Target, a NifU-like protein from Crateriforma: MYPPAADSSDSLDPQDDPVALVGGDDRVRDHYEDPFGLGGVDQPTHAAEISNPFTGDRVRIELRLEDGEIDEVGFHADGSVVCQAAASMLCQHVDGLAIDAVRQMTASDMVDLYGESLKPGQQKCALLPWRCLDRAIDRPLDDESDDSVVQFGGPSLGEES

Starting binder, a nanobody: QVQLQESGGGLVQAGGSLRLSCAGSGRTFGSYNVAWFRQAPGKEREFVSSIDYFGSSTVYRDSVKGRFTIARDNAANAVYLQMNSLKPEDTAVYYCAAYHKLLKQLYWGQGTQVTVSS

In silico complex, binder last:
């Protein structure tokens, strides 16, 4: 059963996406000022770090995966407001999801999630956290007892641009 | 998946108040945009109010602005619709709906009856 059309003052086609237009013009500012997942995860099982040398953005995503699901997700970020807000939005929406659903996420899904117009250069900033997450789900942390645990705080991985 | 359960409906005199609750199942409910819709007998279901996953953006149907307030409490996994100054024309079954923008998944509750007597 489909919900009725949203009030005309707020509508794009609500039959196809009935609550997708809920969200204010301040979503980016809200996520930058009150981020979800900033500071990473206690006892992460997976992590990655990626940077964009052209924008100076750097993001690290940490995950605790349990039984094929994200039990907790968090991030560290340095750089543009777009990158940091996008990381927060992404973390909030993938928290608790099955990894299979996360693997199916596309660049278009991340741009849609961000929700505001992006200039072409800003798209790279908004996509960096998504690319970082995609890498992190395949990068288990080394849990051997030596201090060779690979925590990404050193060299950045490249990014697509 | 998310399951939604509405509660708080009932019979109330015109001018009275009710508070509807939409309880969401699962730890991901806080990532969903949530909306209230209503359907009176013989009429199409209509939008009432919505709140985004962050809790800072709200929308109201013009006829309920100033009388209804939507809020969410992610710690309680719930969204509320406070309905004040109720009128007989507010009589309807009220439904909550939840939409996850990343997964493109939409869920509906079973509805709760609100009846406002004159």
């Amino acid at each position: 059963m489909y919900p009725p059309a949203a009030d005309s003052s707020d509508s794009l086609d609500p039959q196809d996406d009935p609550v997708a237009l809920v969200g204010g013009d301040d979503r980016v500012r809200d996520h930058y000022e009150d981020p979800f997942g900033l500071g990473g995860v206690d006892q992460p099982t997976h992590a990655a770090e990626i940077s964009n040398p052209f924008t100076g953005d750097r993001v690290r995503i940490e995950l605790r995966l349990e039984d094929g699901e994200i039990d907790e997700v968090g991030f560290h970020a340095d750089g543009s407001v777009v990158c940091q807000a996008a990381a927060s939005m992404l973390c909030q929406h993938v928290d608790g999801l099955a990894i299979d659903a996360v693997r199916q996420m596309t660049a278009s899904d991340m741009v849609d999630l961000y929700g505001e117009s992006l200039k072409p250069g800003q798209q790279k900033c908004a996509l960096l956290p998504w690319r970082c997450l995609d890498r992190a789900i395949d990068r288990p942390l080394d849990d051997e007892s030596d201090d060779s645990v690979v925590q990404f705080g050193g060299p950045s991985l490249g990014e697509e641009s | 998946q998310v399951q939604l359960q509405e509660s708080g409906g009932g019979l109330v005199q015109a001018g009275g108040s009710l508070r509807l609750s939409c309880a969401g199942s699962g730890r991901t409910f806080g990532s969903y945009n949530v909306a209230w819709f209503r359907q009176a007998p013989g009429k199409e279901r209509e939008f009432v109010s919505s709140i985004d996953y962050f809790g800072s953006s709200t929308v109201y149907r013009d006829s309920v602005k100033g009388r209804f307030t939507i809020a969410r409490d992610n710690a309680a996994n719930a969204v509320y619709l406070q309905m004040n100054s109720l009128k007989p024309e507010d009589t309807a079954v009220y439904y909550c709906a939840a939409y996850h923008k990343l997964l493109k998944q939409l869920y509906w509750g079973q509805g709760t009856q609100v009846t406002v007597s004159s």

The site includes the target's nonpolar A20, L21 and V22, a polar region around R27, H31, Q92 and H93, the hydrophobic L97, M105 and L113, and the acidic D95, D109 and D112. Numbering is sequential along each chain, not an antibody scheme. All structures and outcomes here are computed, and none comes from an assay.

## Step 1: position 54

Does F to L at position 54 reduce affinity? No, it raises predicted affinity and is carried forward.

In CDR2, F54 lies against target D30, H31 and D34, whereas leucine meets target R27 and H31. The binder shifts, gaining a hydrogen bond from its G30 backbone to target Q92 but losing K104's salt bridge to target D112. A smaller hydrophobic side chain may fit better here.

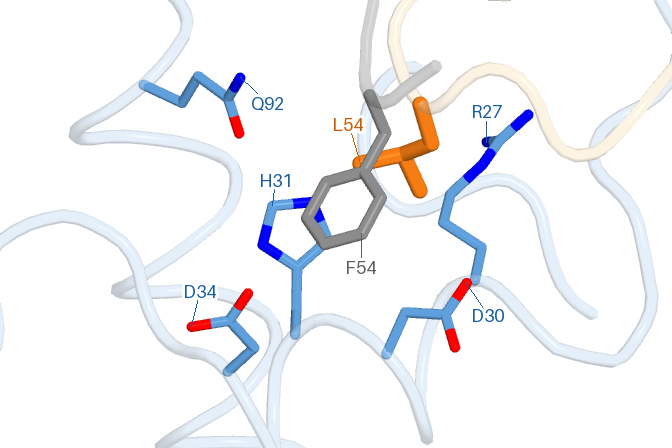
F to L at position 54, with the old side chain gray, the new one orange, and target R27, D30, H31 and D34 blue. Each close-up shows one of several predicted models, with close polar atoms joined by dashes; the description keeps to bonds found in a majority of the models.

## Step 2: position 27

Should we expect R to M at position 27 to change binding? Yes, the prediction is far worse.

The binder's R27, in CDR1, hydrogen-bonds to the backbone of target I70 and D71 and forms a salt bridge with target D95. Methionine has neither the charge nor the donor groups, which may explain why no reliable complex emerges.

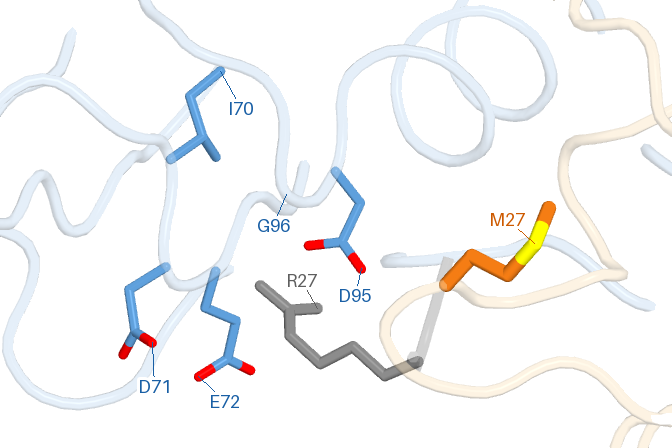
R to M at position 27, overlaid on the earlier pose beside target I70, D71 and D95.

## Step 3: position 54

Would you agree that L to N at position 54 improves on the running best? The prediction disagrees: binding is far worse.

Leucine rests against target R27 and H31, while the asparagine variant cannot be placed with confidence. Since phenylalanine and leucine both fare much better, this position probably needs nonpolar surface.

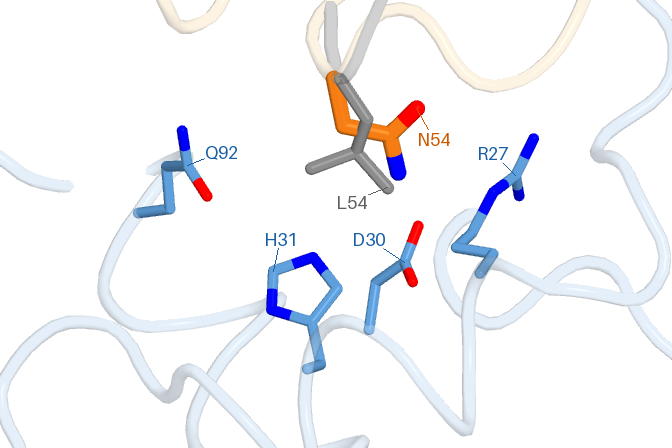
L to N at position 54, overlaid on the earlier pose beside target R27 and H31.

## Step 4: position 27

What happens to affinity with R to F at position 27? Predicted affinity falls sharply.

An aromatic ring cannot reproduce arginine's bonds to target I70, D71 and D95, and the binder's placement becomes uncertain. As with methionine, hydrophobic bulk seems no substitute for charge and hydrogen bonding.

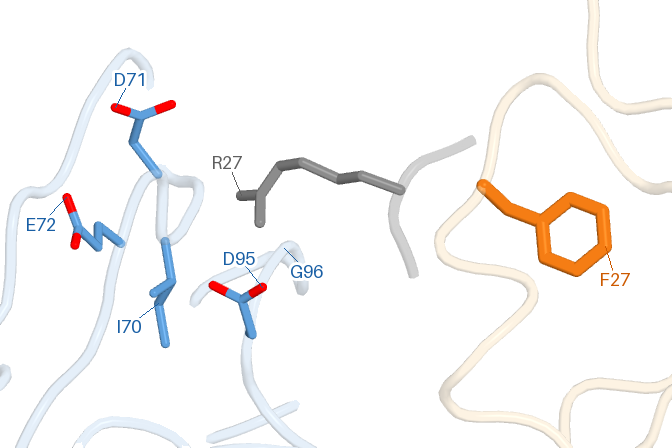
R to F at position 27, overlaid on the earlier pose beside target I70, D71 and D95.

## Step 5: position 53

Is binding worse or better with Y to N at position 53? It is predicted to be far worse.

Y53, in CDR2, hydrogen-bonds to target H31 and nestles against H31, Q92 and H93. Asparagine makes only a hydrogen bond to Q92. The binder moves, and its R27 loses the salt bridge to target D95. New contacts with target V22 and L97 apparently cannot compensate.

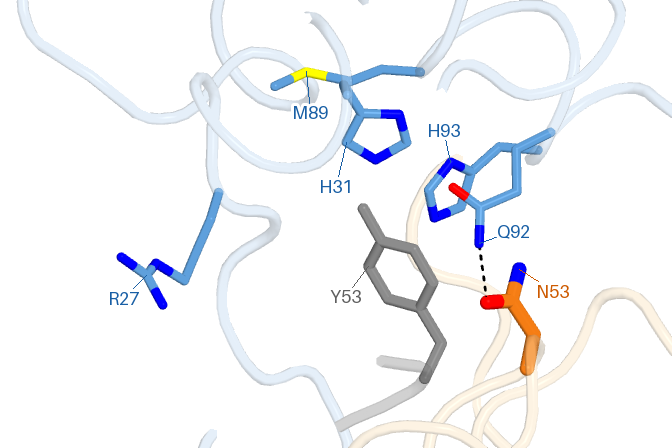
Y to N at position 53, with target H31, Q92 and H93.

## Step 6: position 103

Does L to P at position 103 help or hurt? It hurts predicted binding badly.

L103, in CDR3, makes a hydrophobic contact with target L97. The proline variant has no dependable pose. Proline shortens the side chain's reach and restricts the backbone, and either could matter.

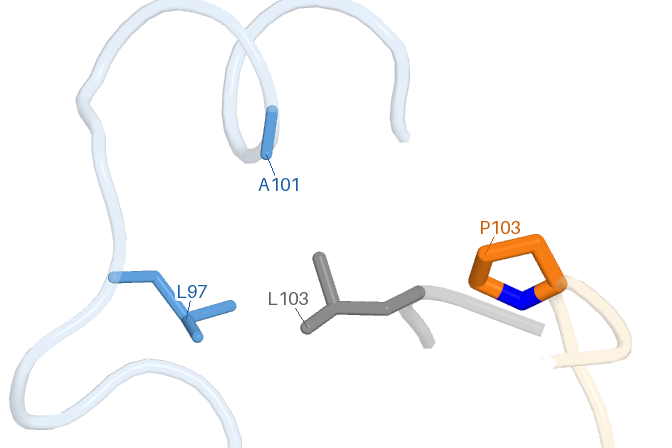
L to P at position 103, overlaid on the earlier pose beside target L97 and A101.

## Step 7: position 31

Does S to N at position 31 reduce affinity? No, computed affinity rises, and the mutation joins L54 in the running best.

In CDR1, serine hydrogen-bonds to the backbone of target Q92 and touches H93. Asparagine keeps that bond and trades the H93 contact for packing against Q92 and a hydrogen bond to its side chain. This fuller engagement plausibly outweighs the loss of G30's bond to target Q92 and L54's contact with target H31.

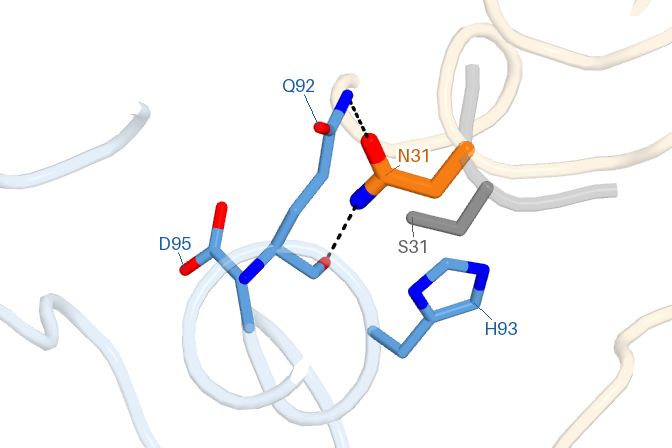
S to N at position 31, with target Q92, H93 and D95.

## Step 8: position 102

Should we expect L to I at position 102 to leave binding intact? Yes, predicted binding is about the same, so leucine stays.

Both isomers reach from CDR3 to target H93 and M105. Isoleucine also touches target L97, but the pose shifts and binder R27 loses its bond to the target's I70 backbone. Gain and loss may cancel.

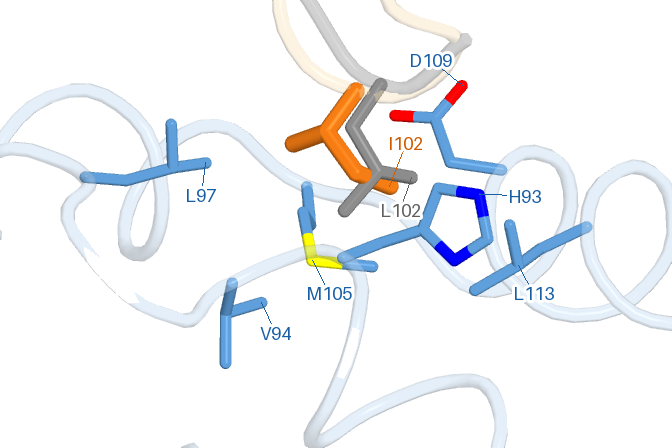
L to I at position 102, with target H93, L97 and M105.

## Step 9: position 99

Would you agree that Y to P at position 99 makes a better binder? The prediction says otherwise: it is far worse.

Y99, in CDR3, leans on target V19. With proline, no convincing pose appears, perhaps because the ring's contact is gone or the loop is distorted.

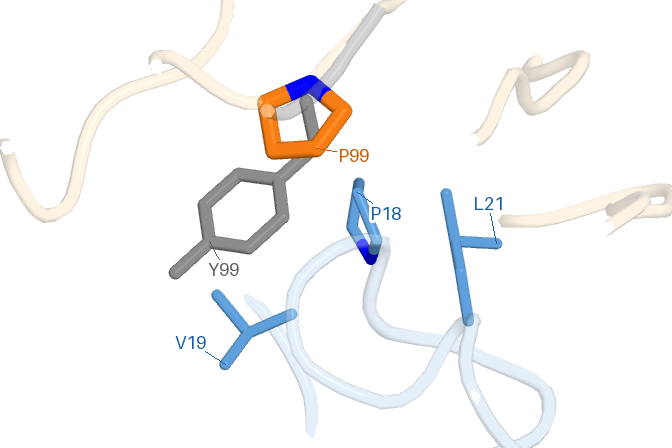
Y to P at position 99, overlaid on the earlier pose beside target P18, V19 and L21.

## Step 10: position 103

What happens to affinity with L to K at position 103? Modelled affinity drops steeply.

Lysine puts a charge where leucine meets target L97, and the complex becomes uncertain. Both flexible lysine and rigid proline fare badly, suggesting that the hydrophobic contact itself matters.

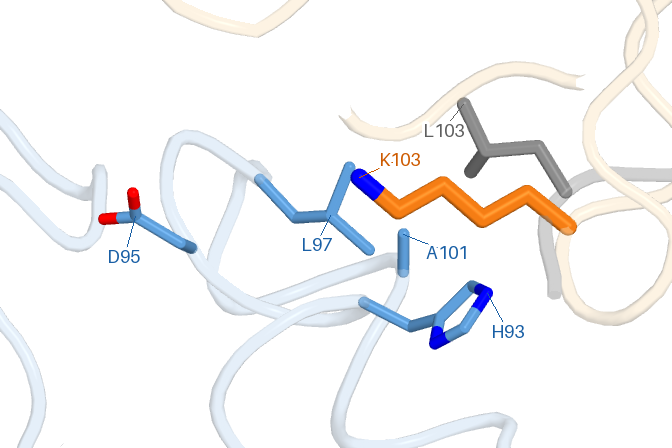
L to K at position 103, overlaid on the earlier pose beside target L97 and A101.

## Step 11: position 50

Is binding worse or better with S to F at position 50? It is predicted to be worse.

Neither residue at this CDR2 position holds a consistent contact with the target. The binder shifts, and its Y53 gains a hydrogen bond to target R27. The contacts do not explain the decline.

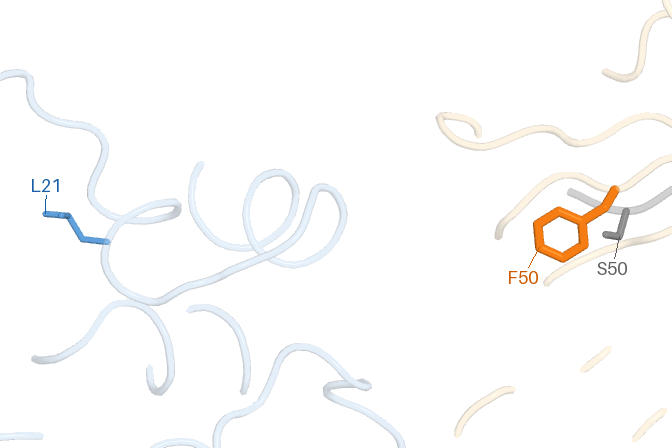
S to F at position 50, with target L21.

## Step 12: position 52

Does D to E at position 52 help or hurt? Neither: predicted binding is about equal, and D52 stays.

In CDR2, aspartate makes no lasting target contact. The longer glutamate reaches target G23 and R27, forming a salt bridge with the latter. The cost of shedding water and immobilizing the side chain may offset that attraction.

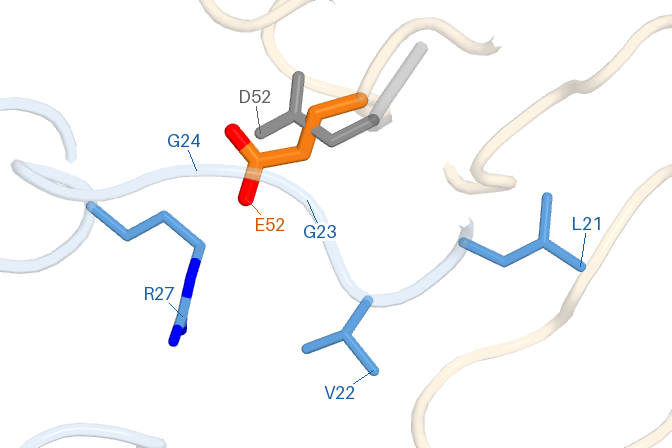
D to E at position 52, with target G23 and R27.

## Step 13: position 101

Does K to L at position 101 reduce affinity? No, it raises predicted affinity and is kept alongside N31 and L54.

K101, in CDR3, touches target L113 but holds its positive charge near target R27. Leucine keeps the L113 contact and also lies against target V22 and R27. As the binder resettles, its N33 and S50 hydrogen-bond to the backbone of target L21 and A20, respectively, and framework F47 meets A20. Relief of charge repulsion and better packing probably both contribute.

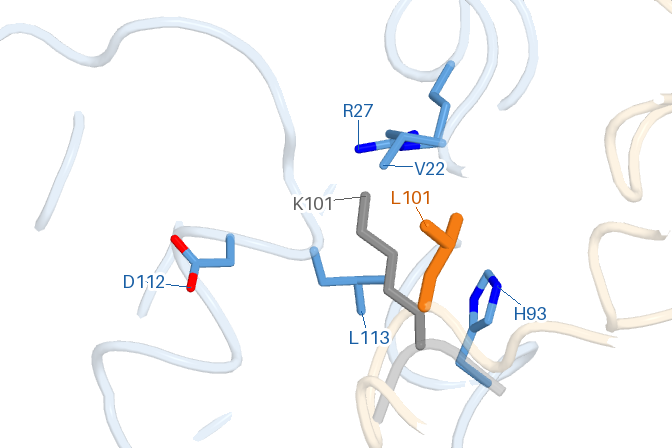
K to L at position 101, with target V22, R27 and L113.

## Step 14: position 31

Should we expect N to F at position 31 to change binding? Yes, predicted binding becomes much worse.

Phenylalanine's side chain cannot make asparagine's hydrogen bonds to target Q92, and the variant finds no trustworthy pose. Taken with serine, this suggests a need for a compact polar residue.

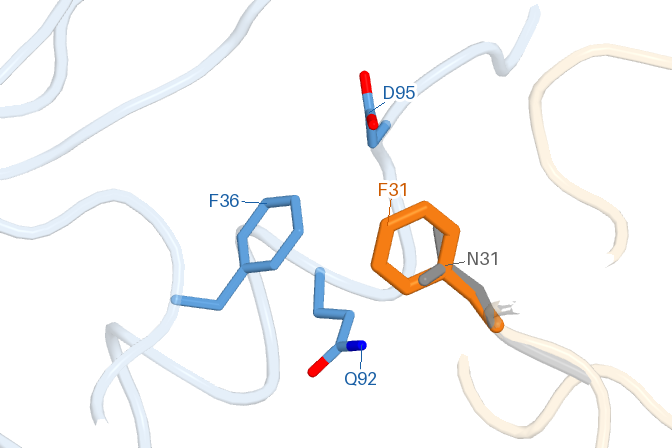
N to F at position 31, overlaid on the earlier pose beside target F36, Q92 and D95.

## Step 15: position 53

Would you agree that Y to W at position 53 beats the running best? The prediction disagrees: it binds far worse.

Tyrosine fits among target R27, H31, Q92 and H93 and hydrogen-bonds to H31. Tryptophan leaves the pose in doubt. With both smaller and larger replacements faring badly, tyrosine's particular shape and hydroxyl seem important.

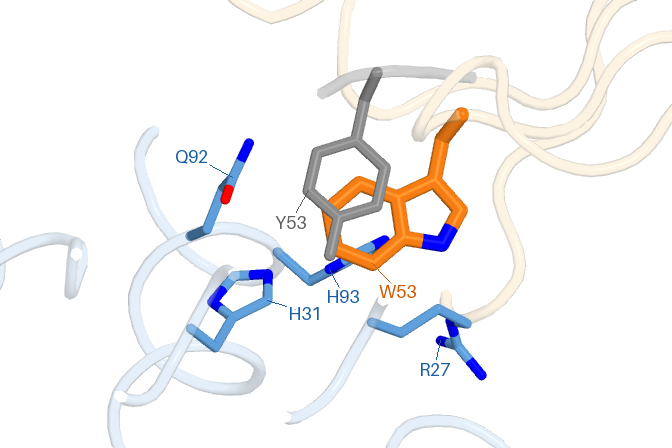
Y to W at position 53, with target R27, H31, Q92 and H93.

## Step 16: position 102

What happens to affinity with L to G at position 102? Computed affinity falls a long way.

L102 now covers target H93, M105, D109 and L113, which glycine hardly reaches. The binder shifts, gaining contacts with target V19 and V22 but losing others with A20, L21 and D95. Since isoleucine is tolerated, hydrophobic bulk is the likely requirement.

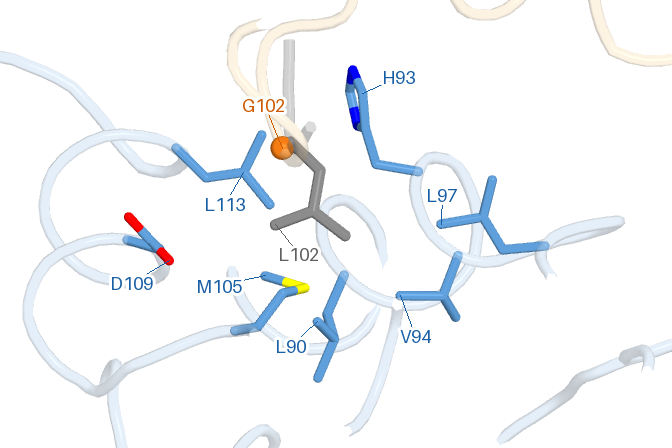
L to G at position 102, with target H93, M105, D109 and L113.

## Step 17: position 100

Does H to Q at position 100 help or hurt? It hurts predicted binding severely.

H100, in CDR3, hydrogen-bonds to the backbone of target H93 and sits against H93 and L97. Glutamine can also form hydrogen bonds, yet gives no reliable pose, so the flat ring may be what counts.

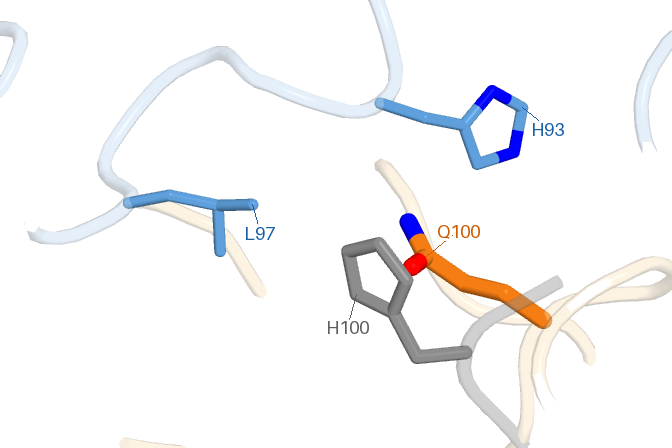
H to Q at position 100, overlaid on the earlier pose beside target H93 and L97.

## The resulting design

The best design combines F to L at position 54, S to N at position 31 and K to L at position 101, and is predicted to bind far better than the start, with a confidently modelled interface.

Final sequence: QVQLQESGGGLVQAGGSLRLSCAGSGRTFGNYNVAWFRQAPGKEREFVSSIDYLGSSTVYRDSVKGRFTIARDNAANAVYLQMNSLKPEDTAVYYCAAYHLLLKQLYWGQGTQVTVSS

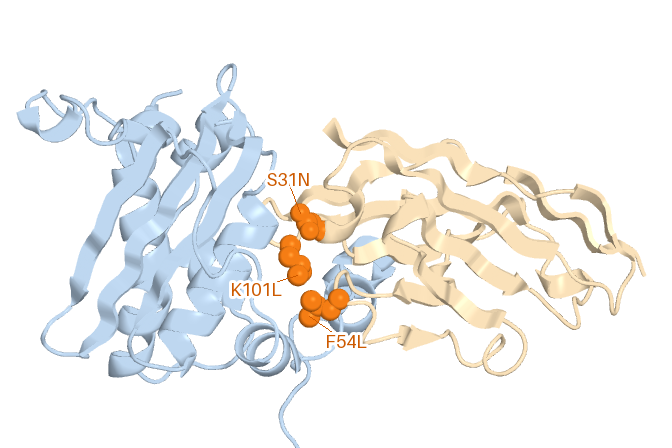
The final complex, with the target pale blue, the binder pale orange and the mutated side chains as orange spheres.

The predictions favor a binder with polar anchors beside a hydrophobic stretch of CDR3. The anchors are arginine at 27 for target D95 and the backbone of I70 and D71, asparagine at 31 for target Q92, tyrosine at 53 for target H31, and histidine at 100 for target H93. Leucines at 101 to 103 cover target V22, L97, M105 and L113, with isoleucine tolerated at 102. Leucine is also favored at 54, and tyrosine over proline at 99.

They disfavor lysine at 101 or 103, proline at 103, glycine at 102, asparagine at 54, phenylalanine at 50, and every tested replacement of those anchors. An added salt bridge, as at 52, does not by itself improve predicted binding.